Student: The target is an excisionase-family DNA binding domain: MDEKLLYRVSDVAACLSLSRTKVYELVRSGTLPSVRIGSTRRVRGADLAAYVDSLERVSAEVLAEAVVAR

The starting antibody Fv, with each chain numbered sequentially, is: VH: QVQLVQSGGEVKKPGASVKVSCKASGYTSRLQEISWVRQAPGQGLEWMGWIDDSGDFIKYAQKVQGRVSMTIDTHTSTANMELRSLRSDDTAVYYCAKPRPGSGNGFTEGGLDVWGQGTTVTVSS VL: DVVMTQSPLSLPVTLGQPASISCRSSQSLLNSNGNNYLSWFQQRPGQSPRRLIYKASNRDSGVPDRFSGSGSGTDFTLKISRVEAEDVGVYYCMQDLHVPLTFGGGTKVEIK

The two are predicted to dock like this:
């Protein structure tokens, strides 16, 4: 990730390859923590990295099981 | 502690527009998100859209897409919803509603825990 | 869109007896953080909706403890342990994990 201290919502959407709507769902649910400067919303770089680190990997074993289950 | 107070009811003709206001009051009345929900007579609740205070997150329900505009003014703690090209099936009570702020910088326990009193909009042909 | 299906649509109940309302979603409401984003609302005649339960099972402040929510994933239940006269109204479930936010069709609770 680029080493910004604070990310704009549009930056987060681009970094994660997600829609703005999906980023808002994550922020609204508290899954991705955010901060405010007045009415301006930002995401701390550390929190963005922690969110990515929290994601579970899809293993080749899980994918193989899904194909067999067809 | 937080109340949402809406503008008064309106009677409109088909083709007109209506603007419903929603003002937060109370000690911690910082508006960060507003949803608009309507209820036609004798019907259930229908979500119309939401907006946040940053202006980055605006989403309208597909049924009203193109006819609706929503704003939040954080200085006055006032949200507005405008619905254009009114039809008789837009007759409803219109509610503003918001989630309660969570801990920290302010979001969000989820749900719509604070509701305005409702604004009746009647569209008569 | 996530479809929210409530049952029953009408629930006549005797004062002091329990009532149970079901809500089923077409998609899971269980988020990766372990929370279910399902709320229950009460709408008394002529009033705005009032939230009773958030995140499937948490009662809002000031909500009587005779109201309880349970369930996870796609199946949720609101229970009233002993119905009182002031419990008359329409009850709605709502999900706010997925956009657009969607409501169930409502369950009308009335005293028979």
């Amino acid at each position: 990730m680029d080493e910004k201290l604070l990310y704009r919502v549009s930056d987060v959407a681009a970094c994660l390859s997600l829609s703005r709507t999906k980023v808002y769902e994550l922020v609204r649910s508290g899954t991705l923590p955010s901060v405010r400067i007045g009415s301006t919303r930002r995401v701390r770089g550390a929190d963005l990295a922690a969110y990515v680190d929290s994601l579970e990997r899809v293993s080749a074993e899980v994918l193989a099981e899904a194909v067999v289950a067809r | 502690q937080v109340q949402l107070v809406q503008s008064g009811g309106e009677v409109k003709k088909p083709g007109a527009s209506v603007k419903v206001s929603c003002k937060a009051s109370g000690y911690t009345s910082r508006l960060q998100e507003i949803s608009w929900v309507r209820q036609a007579p004798g019907q259930g609740l229908e979500w119309m859209g939401w907006i946040d205070d940053s202006g980055d997150f605006i989403k309208y329900a597909q049924k009203v897409q193109g006819r609706v505009s929503m704003t939040i003014d954080t200085h006055t703690s006032t949200a507005n919803m405008e619905l254009r090209s009114l039809r008789s099936d837009d007759t409803a009570v219109y509610y503003c509603a918001k989630p309660r702020p969570g801990s920290g910088n302010g979001f969000t326990e989820g749900g719509l825990d604070v509701w305005g009193q409702g604004t009746t909009v009647t569209v008569s042909s | 869109d996530v479809v929210m299906t409530q049952s029953p649509l009408s629930l006549p109940v005797t004062l002091g007896q329990p009532a149970s309302i079901s809500c089923r979603s077409s998609q899971s409401l269980l988020n990766s953080n372990g929370n279910n984003y399902l709320s229950w609302f009460q709408q008394r005649p002529g009033q705005s909706p009032r939230r009773l339960i958030y995140k499937a099972s948490n009662r809002d402040s000031g909500v009587p403890d005779r109201f309880s929510g349970s369930g996870s994933g796609t199946d949720f239940t609101l229970k009233i342990s002993r119905v009182e006269a002031e419990d008359v109204g329409v009850y709605y479930c709502m999900q706010d994990l997925h956009v657009p936010l969607t409501f169930g069709g409502g369950t009308k609770v009335e005293i028979k």

Tutor: Every structure and outcome here is computed from predicted interfaces, and none is measured.

Student: The first variant combines H:E33Q, H:D53E and H:T108D. H:E33 hydrogen-bonds to the target's Y24 and salt-bridges to its R28, H:D53 pairs with R36, and H:T108 rests against R28. Would I regret ordering it?

Tutor: Probably; predicted binding gets worse, and no reliable pose emerges. Neutralising H:E33 may cost a useful charge pair, but the three effects can't be separated.

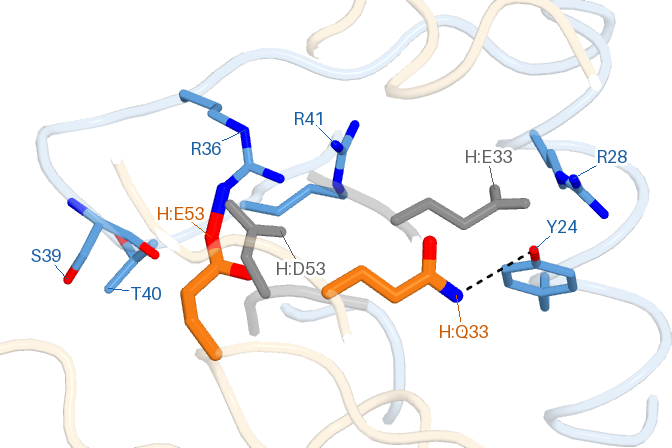
H:D53E and H:E33Q near target Y24, R28, R36 and R41, with old side chains gray, new ones orange and target residues blue. Each close-up shows one of several predicted models, with close polar atoms joined by dashes; a bond that most other predictions lack is treated as absent in the text.

Student: Is H:E33D alone an upgrade at that contact with Y24 and R28?

Tutor: No, a predicted downgrade, again with an uncertain pose. Aspartate keeps the charge but is one carbon shorter, so reach probably matters here.

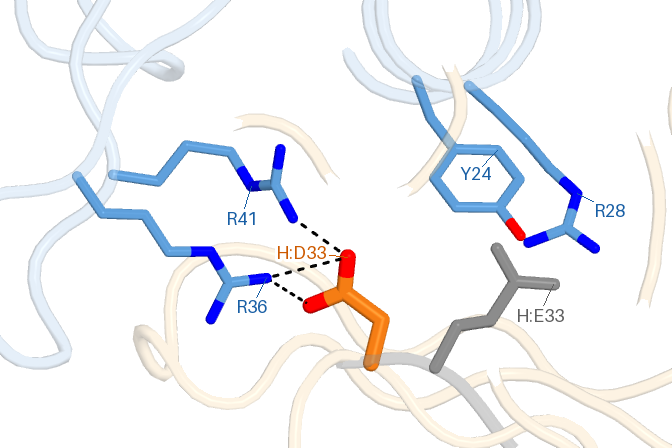
H:E33D with target Y24, R28, R36 and R41.

Student: How would you categorise H:D53P, which replaces the salt-bridge partner of R36?

Tutor: Affinity-neutral, by prediction. Proline makes no lasting contact, and H:D52 also loses its bridge to R41, so both pairs seem dispensable in this pose. The starting design remains the template.

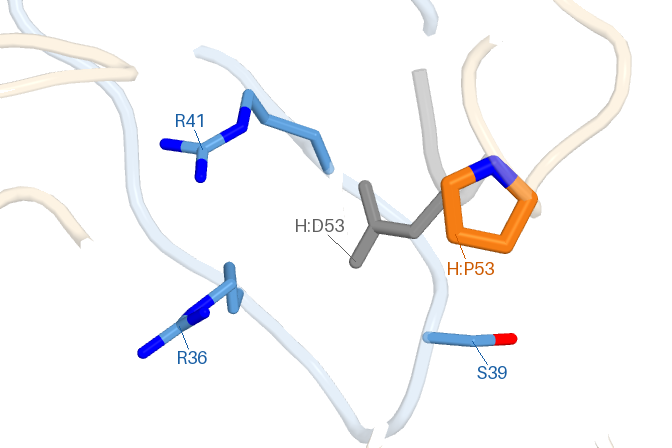
H:D53P with target R36, S39 and R41.

Student: L:N33, in CDR-L1, only grazes S29 and T31. Is the interaction likely to be reinforced by L:N33L?

Tutor: Yes, likely reinforced in the model. Leucine settles against G30 and T31, just past a target helix, although the H:D52 bridge to R41 disappears. A nonpolar side chain probably covers this patch better than an amide. This becomes the template.

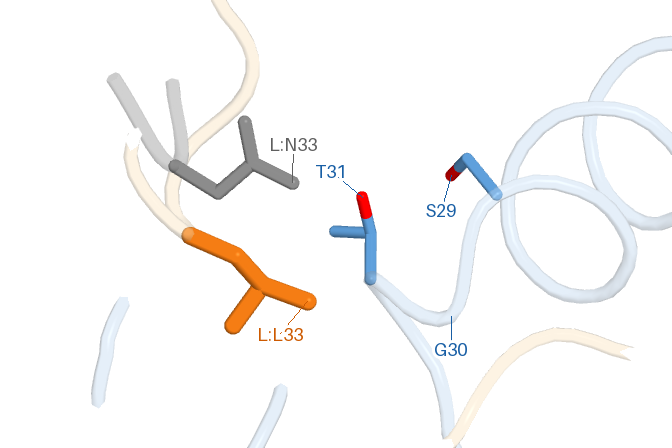
L:N33L with target S29, G30 and T31.

Student: Next come H:D52F, H:D53Q and L:Y37S. H:D52 lies against Y24, H:D53 pairs with R36, and L:Y37 touches S29 and hydrogen-bonds to its backbone. Would I regret this order?

Tutor: Probably; predicted binding is far worse, with no trustworthy pose. Since H:D53 tolerates proline, I suspect the bulk at H:52 or the lost ring at L:37 more.

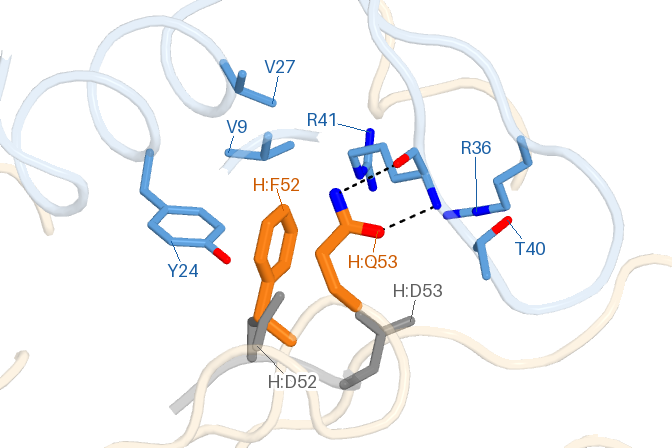
H:D52F and H:D53Q near target Y24, R36 and R41.

Student: Is H:D52E with H:F57Y and H:G106D an upgrade? H:D52 touches Y24, H:F57 sits against V9, R20 and Y24, and H:G106 skims V27 through G30.

Tutor: No, a large predicted downgrade, and the pose is unresolved. Each substitution adds size close to the target, so crowding is plausible, though I can't say where.

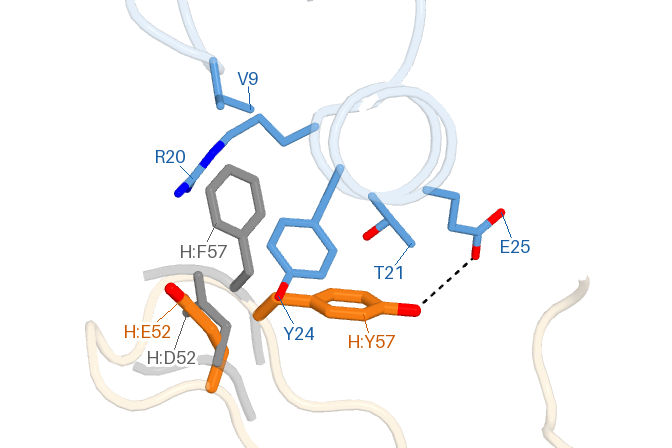
H:F57Y and H:D52E near target V9, R20 and Y24.

Student: Categorise H:G55L, H:D56E and H:T108Y together. H:G55 has no stable contact, H:D56 makes a backbone hydrogen bond to R20, and H:T108 brushes R28.

Tutor: Affinity-enhancing, as predicted, so all three enter the template. H:L55 nestles among V9, Y24, V27 and R41, H:E56 salt-bridges to R8 and R42, and H:Y108 lies against R28 and hydrogen-bonds to it. The pose shifts: H:Q32 gains hydrogen bonds to R36 and the S39 backbone, H:R30 no longer sits near the like-charged R36, and H:E33 loses its Y24 bond and its packing on R28. Covering a hydrophobic patch and pairing arginines could both help, but no substitution earns the credit alone.

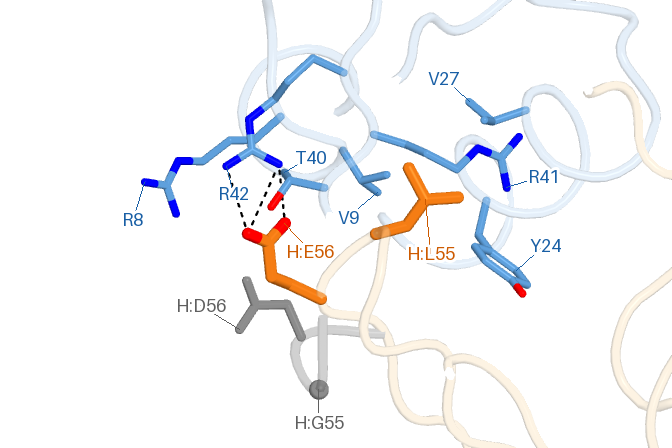
H:G55L and H:D56E near target R8, V9, Y24, V27, R41 and R42, with the old binder laid onto the new pose.

Student: H:F57 now rests on R20, T21 and Y24. Is H:F57L likely to reinforce the interaction?

Tutor: No, the prediction has it severely undermined. Leucine keeps R20 and Y24 but misses T21, and H:W50 loses a hydrogen bond to Y24, while H:S54 gains contact with T40. This helix face seems to need a broad, flat ring.

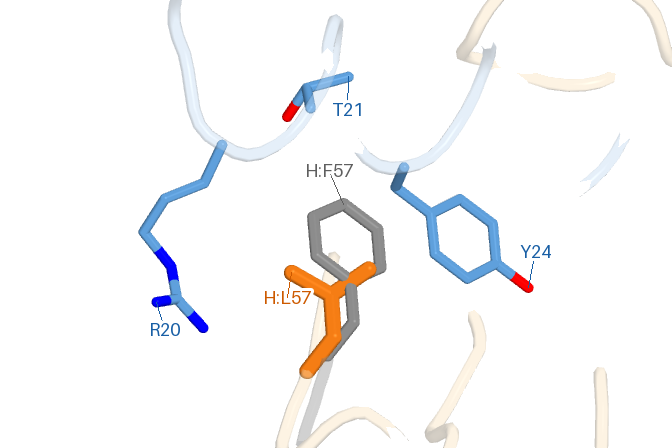
H:F57L with target R20, T21 and Y24.

Student: L:S32 hardly reaches T31. Is L:S32V something I'd regret ordering?

Tutor: Not really; predicted binding is about unchanged. Valine packs against T31 while L:L33 loses that contact, so one neighbour may simply replace the other. The template keeps serine.

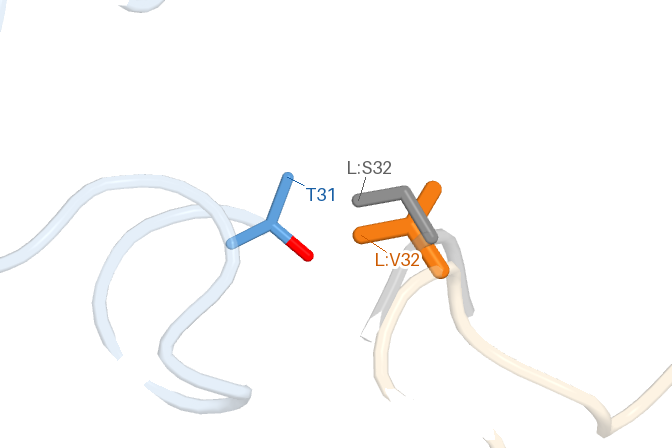
L:S32V with target T31.

Student: H:D52 touches Y24 and hydrogen-bonds to it. Is H:D52E by itself an upgrade?

Tutor: No, a computed downgrade. Glutamate still touches Y24, but both it and H:W50 lose their hydrogen bonds there, and H:Q32 leaves S39. New H:E33 bonds to Y24 and R28 don't compensate. The extra carbon probably disturbs a closely fitted polar network.

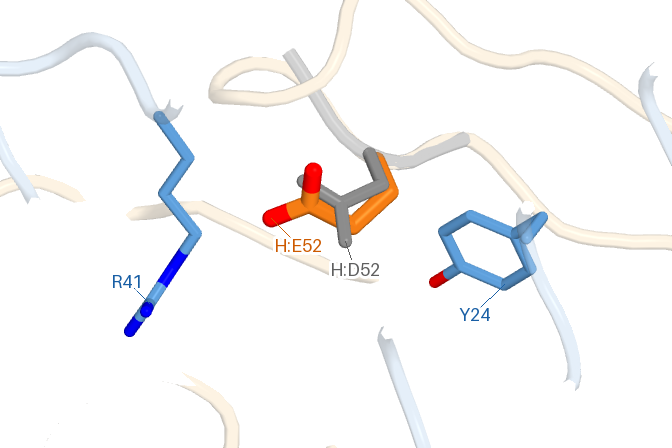
H:D52E with target Y24 and R41.

Student: Categorise H:F57P, L:S32L and L:D96E. H:F57 covers R20, T21 and Y24, L:S32 grazes T31, and L:D96 holds R28 by a salt bridge and a backbone hydrogen bond.

Tutor: Strongly affinity-reducing in the prediction, with no dependable pose. Losing the H:F57 ring could be enough, given the leucine result, so this says little about the other two.

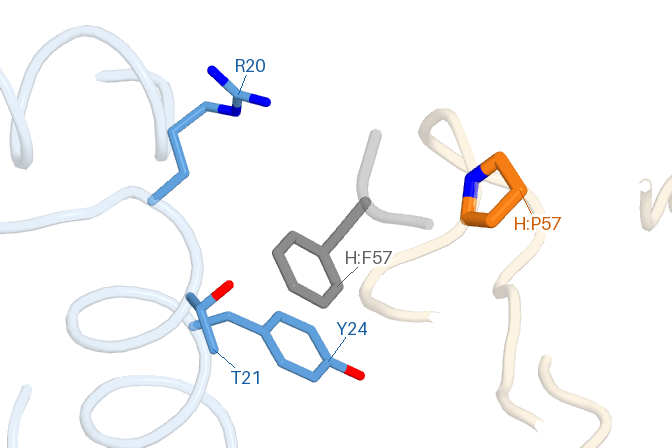
H:F57P near target R20, T21 and Y24, with the variant laid onto the template's pose.

Student: H:P101 has no consistent contact, L:N31 hydrogen-bonds to T31, and L:H98 lightly touches E25 and R28. Are H:P101Y, L:N31S and L:H98Y likely to reinforce the interaction?

Tutor: Yes, the model suggests so, and they join the template. L:Y98 packs against E25, H:Y101 just reaches R28 and R41, and L:S31 gives up the T31 bond. H:E33 regains its bond to Y24, and H:D52 its bridge to R41. The gain may come from added aromatic surface or from those restored contacts.

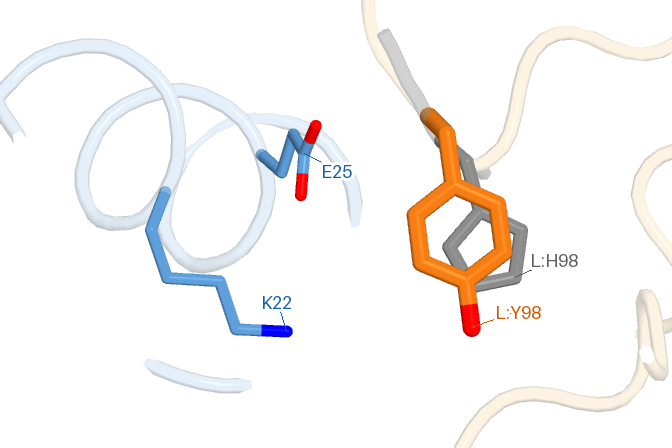
L:H98Y with target K22 and E25.

Student: Would I regret ordering H:S54L, H:F57L and L:Y98R? H:S54 lies against R41, hydrogen-bonded backbone to backbone, H:F57 touches T21 and Y24, and L:Y98 touches E25.

Tutor: Probably; predicted binding is much worse, and the pose is unreliable. H:F57L is already costly alone, so it may mask whatever the others do.

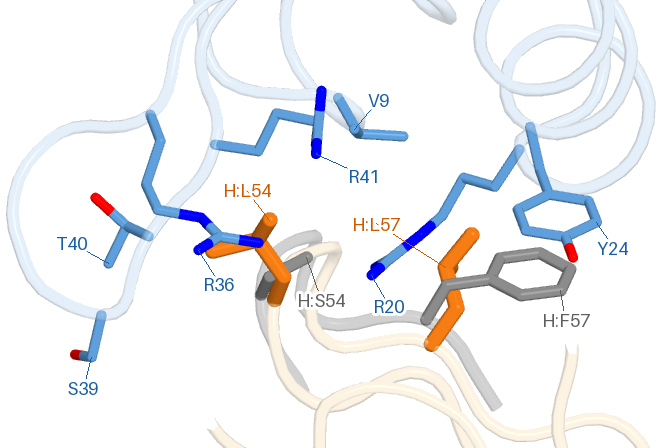
H:S54L and H:F57L near target R20, Y24, T40 and R41.

Student: H:E56 bridges R8 and R42, and its backbone bonds to R20. Is H:E56Y an upgrade?

Tutor: No, it's predicted to be a downgrade. Tyrosine only brushes T40 and R42. A neutral ring can't form salt bridges, which suggests these arginines reward a negative charge.

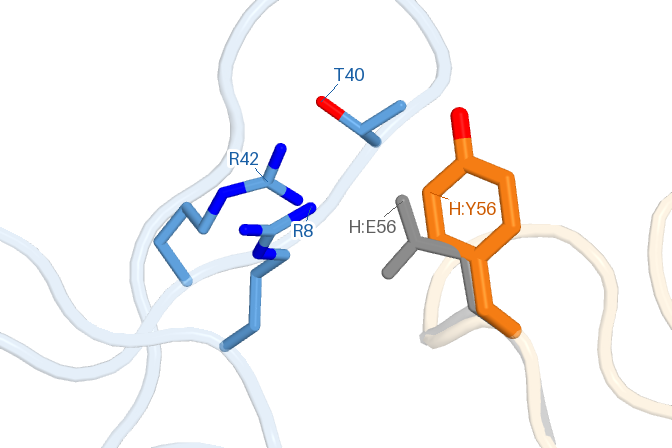
H:E56Y with target R8, T40 and R42.

Student: Categorise H:L55F, L:L33N and L:Y98E. H:L55 sits among V9, Y24, V27 and R41, L:L33 covers G30 and T31, and L:Y98 meets E25.

Tutor: Predicted to be sharply affinity-reducing. H:F55 keeps those contacts and adds S34, L:N33 trades its packing for a hydrogen bond to the S29 backbone, and L:E98 lies against E25. L:Y37 lets go of S29, and H:D52 loses its R41 bridge. Like-charge repulsion at E25 and undoing the helpful L:33 leucine are plausible causes; phenylalanine's share is unknown.

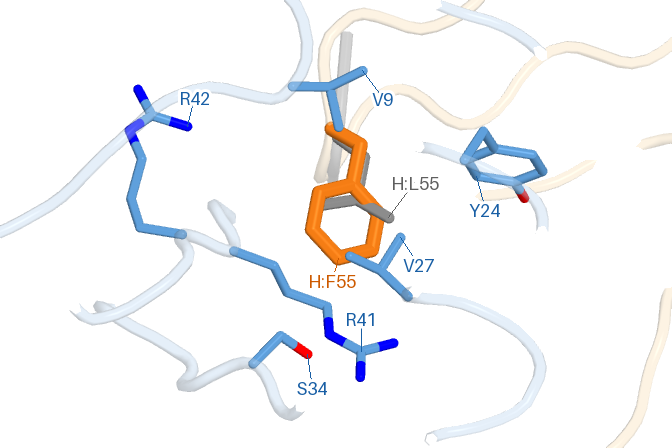
H:L55F near target V9, Y24, V27, S34 and R41.

Student: H:D52 bonds to Y24 and R41, H:E56 pairs with R8 and R42, and H:F57 rests on T21 and Y24. Would H:D52Y, H:E56Y and H:F57L reinforce the interaction?

Tutor: No, it's expected to be badly undermined, and no convincing pose is found. The last two each hurt alone, and H:D52Y removes another acid facing an arginine.

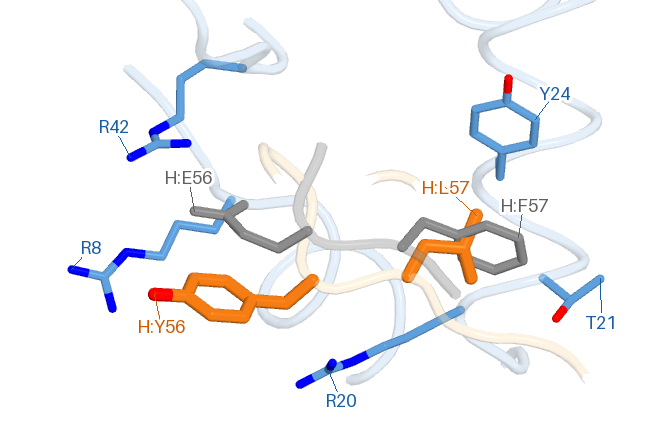
H:E56Y and H:F57L near target R8, T21, Y24 and R42.

Student: L:Y37 touches S29 and hydrogen-bonds to its backbone. Would I regret ordering L:Y37F?

Tutor: Not really; computed binding stays about the same. The ring still meets S29, so the hydroxyl's bond appears to add little. The template keeps tyrosine.

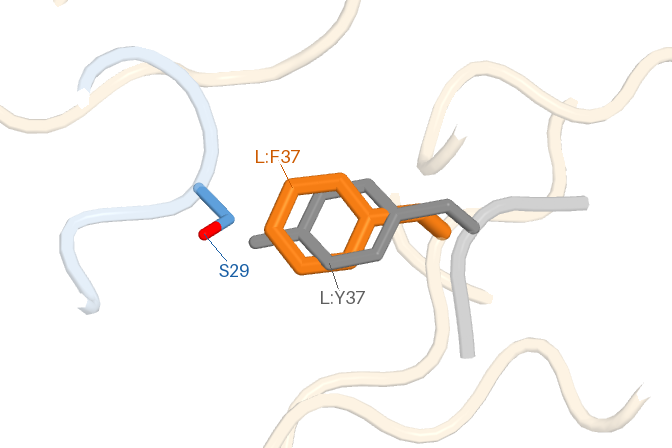
L:Y37F with target S29.

Student: L:P100, in CDR-L3, has no persistent target contact. Is L:P100S an upgrade?

Tutor: Yes, a predicted upgrade, and it is kept. Serine makes no steady contact either. Neighbouring L:V99 gains packing on Y24, while H:Q32 loses packing on S39, H:E56 its bond to R20, and L:L33 its contact with G30. The loop may relax without proline, but the contacts don't clearly explain the gain.

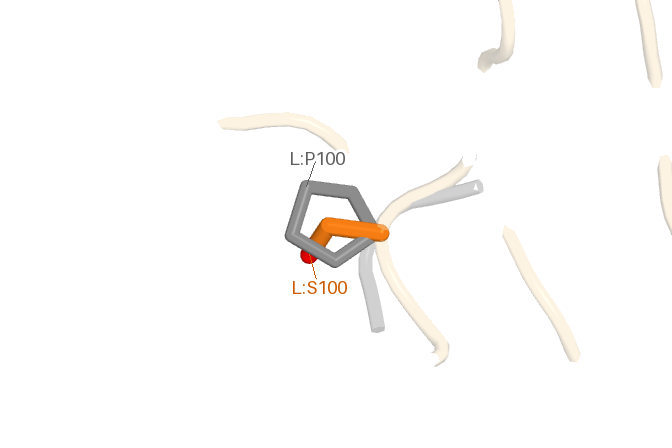
L:P100S, with no target residue close enough to be drawn.

Student: Which design is best overall?

Tutor: That last one, carrying H:G55L, H:D56E, H:P101Y, H:T108Y, L:N31S, L:N33L, L:H98Y and L:P100S. Its interface is confidently modelled, and its predicted binding is far better than at the start: VH: QVQLVQSGGEVKKPGASVKVSCKASGYTSRLQEISWVRQAPGQGLEWMGWIDDSLEFIKYAQKVQGRVSMTIDTHTSTANMELRSLRSDDTAVYYCAKPRYGSGNGFYEGGLDVWGQGTTVTVSS VL: DVVMTQSPLSLPVTLGQPASISCRSSQSLLSSLGNNYLSWFQQRPGQSPRRLIYKASNRDSGVPDRFSGSGSGTDFTLKISRVEAEDVGVYYCMQDLYVSLTFGGGTKVEIK

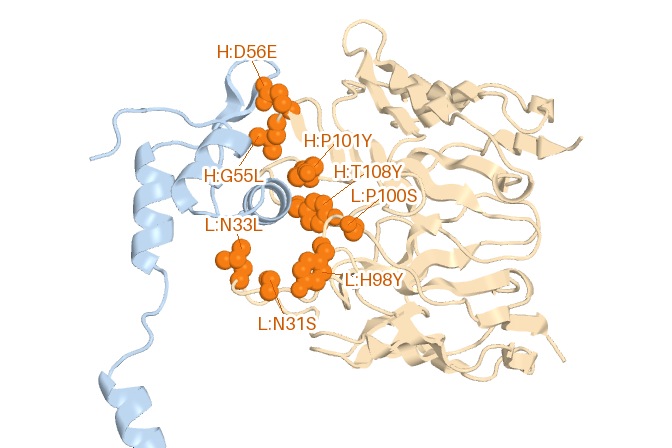
The whole final complex, with the target pale blue, the binder pale orange and side chains that differ from the start as orange spheres.

Student: What does this target want from a binder?

Tutor: The predictions favor a close fit around the target's Y24, with the aromatic H:F57 and H:W50 against it, and a short acid at H:52 and a longer one at H:33 hydrogen-bonding to it. They also favor an acid at H:56 for R8 and R42, and leucine at L:33 against T31. Leucine at H:55 on the V9 and V27 patch, tyrosine at H:108 against R28 and tyrosine at L:98 against E25 look suitable, though each arrives as part of a group. Away from direct contact, serine is preferred to proline at L:100.

They argue against losing the H:57 ring, changing the length of the acids at H:33 or H:52, or replacing the H:56 charge with a ring, and, less certainly, against placing an acid beside E25.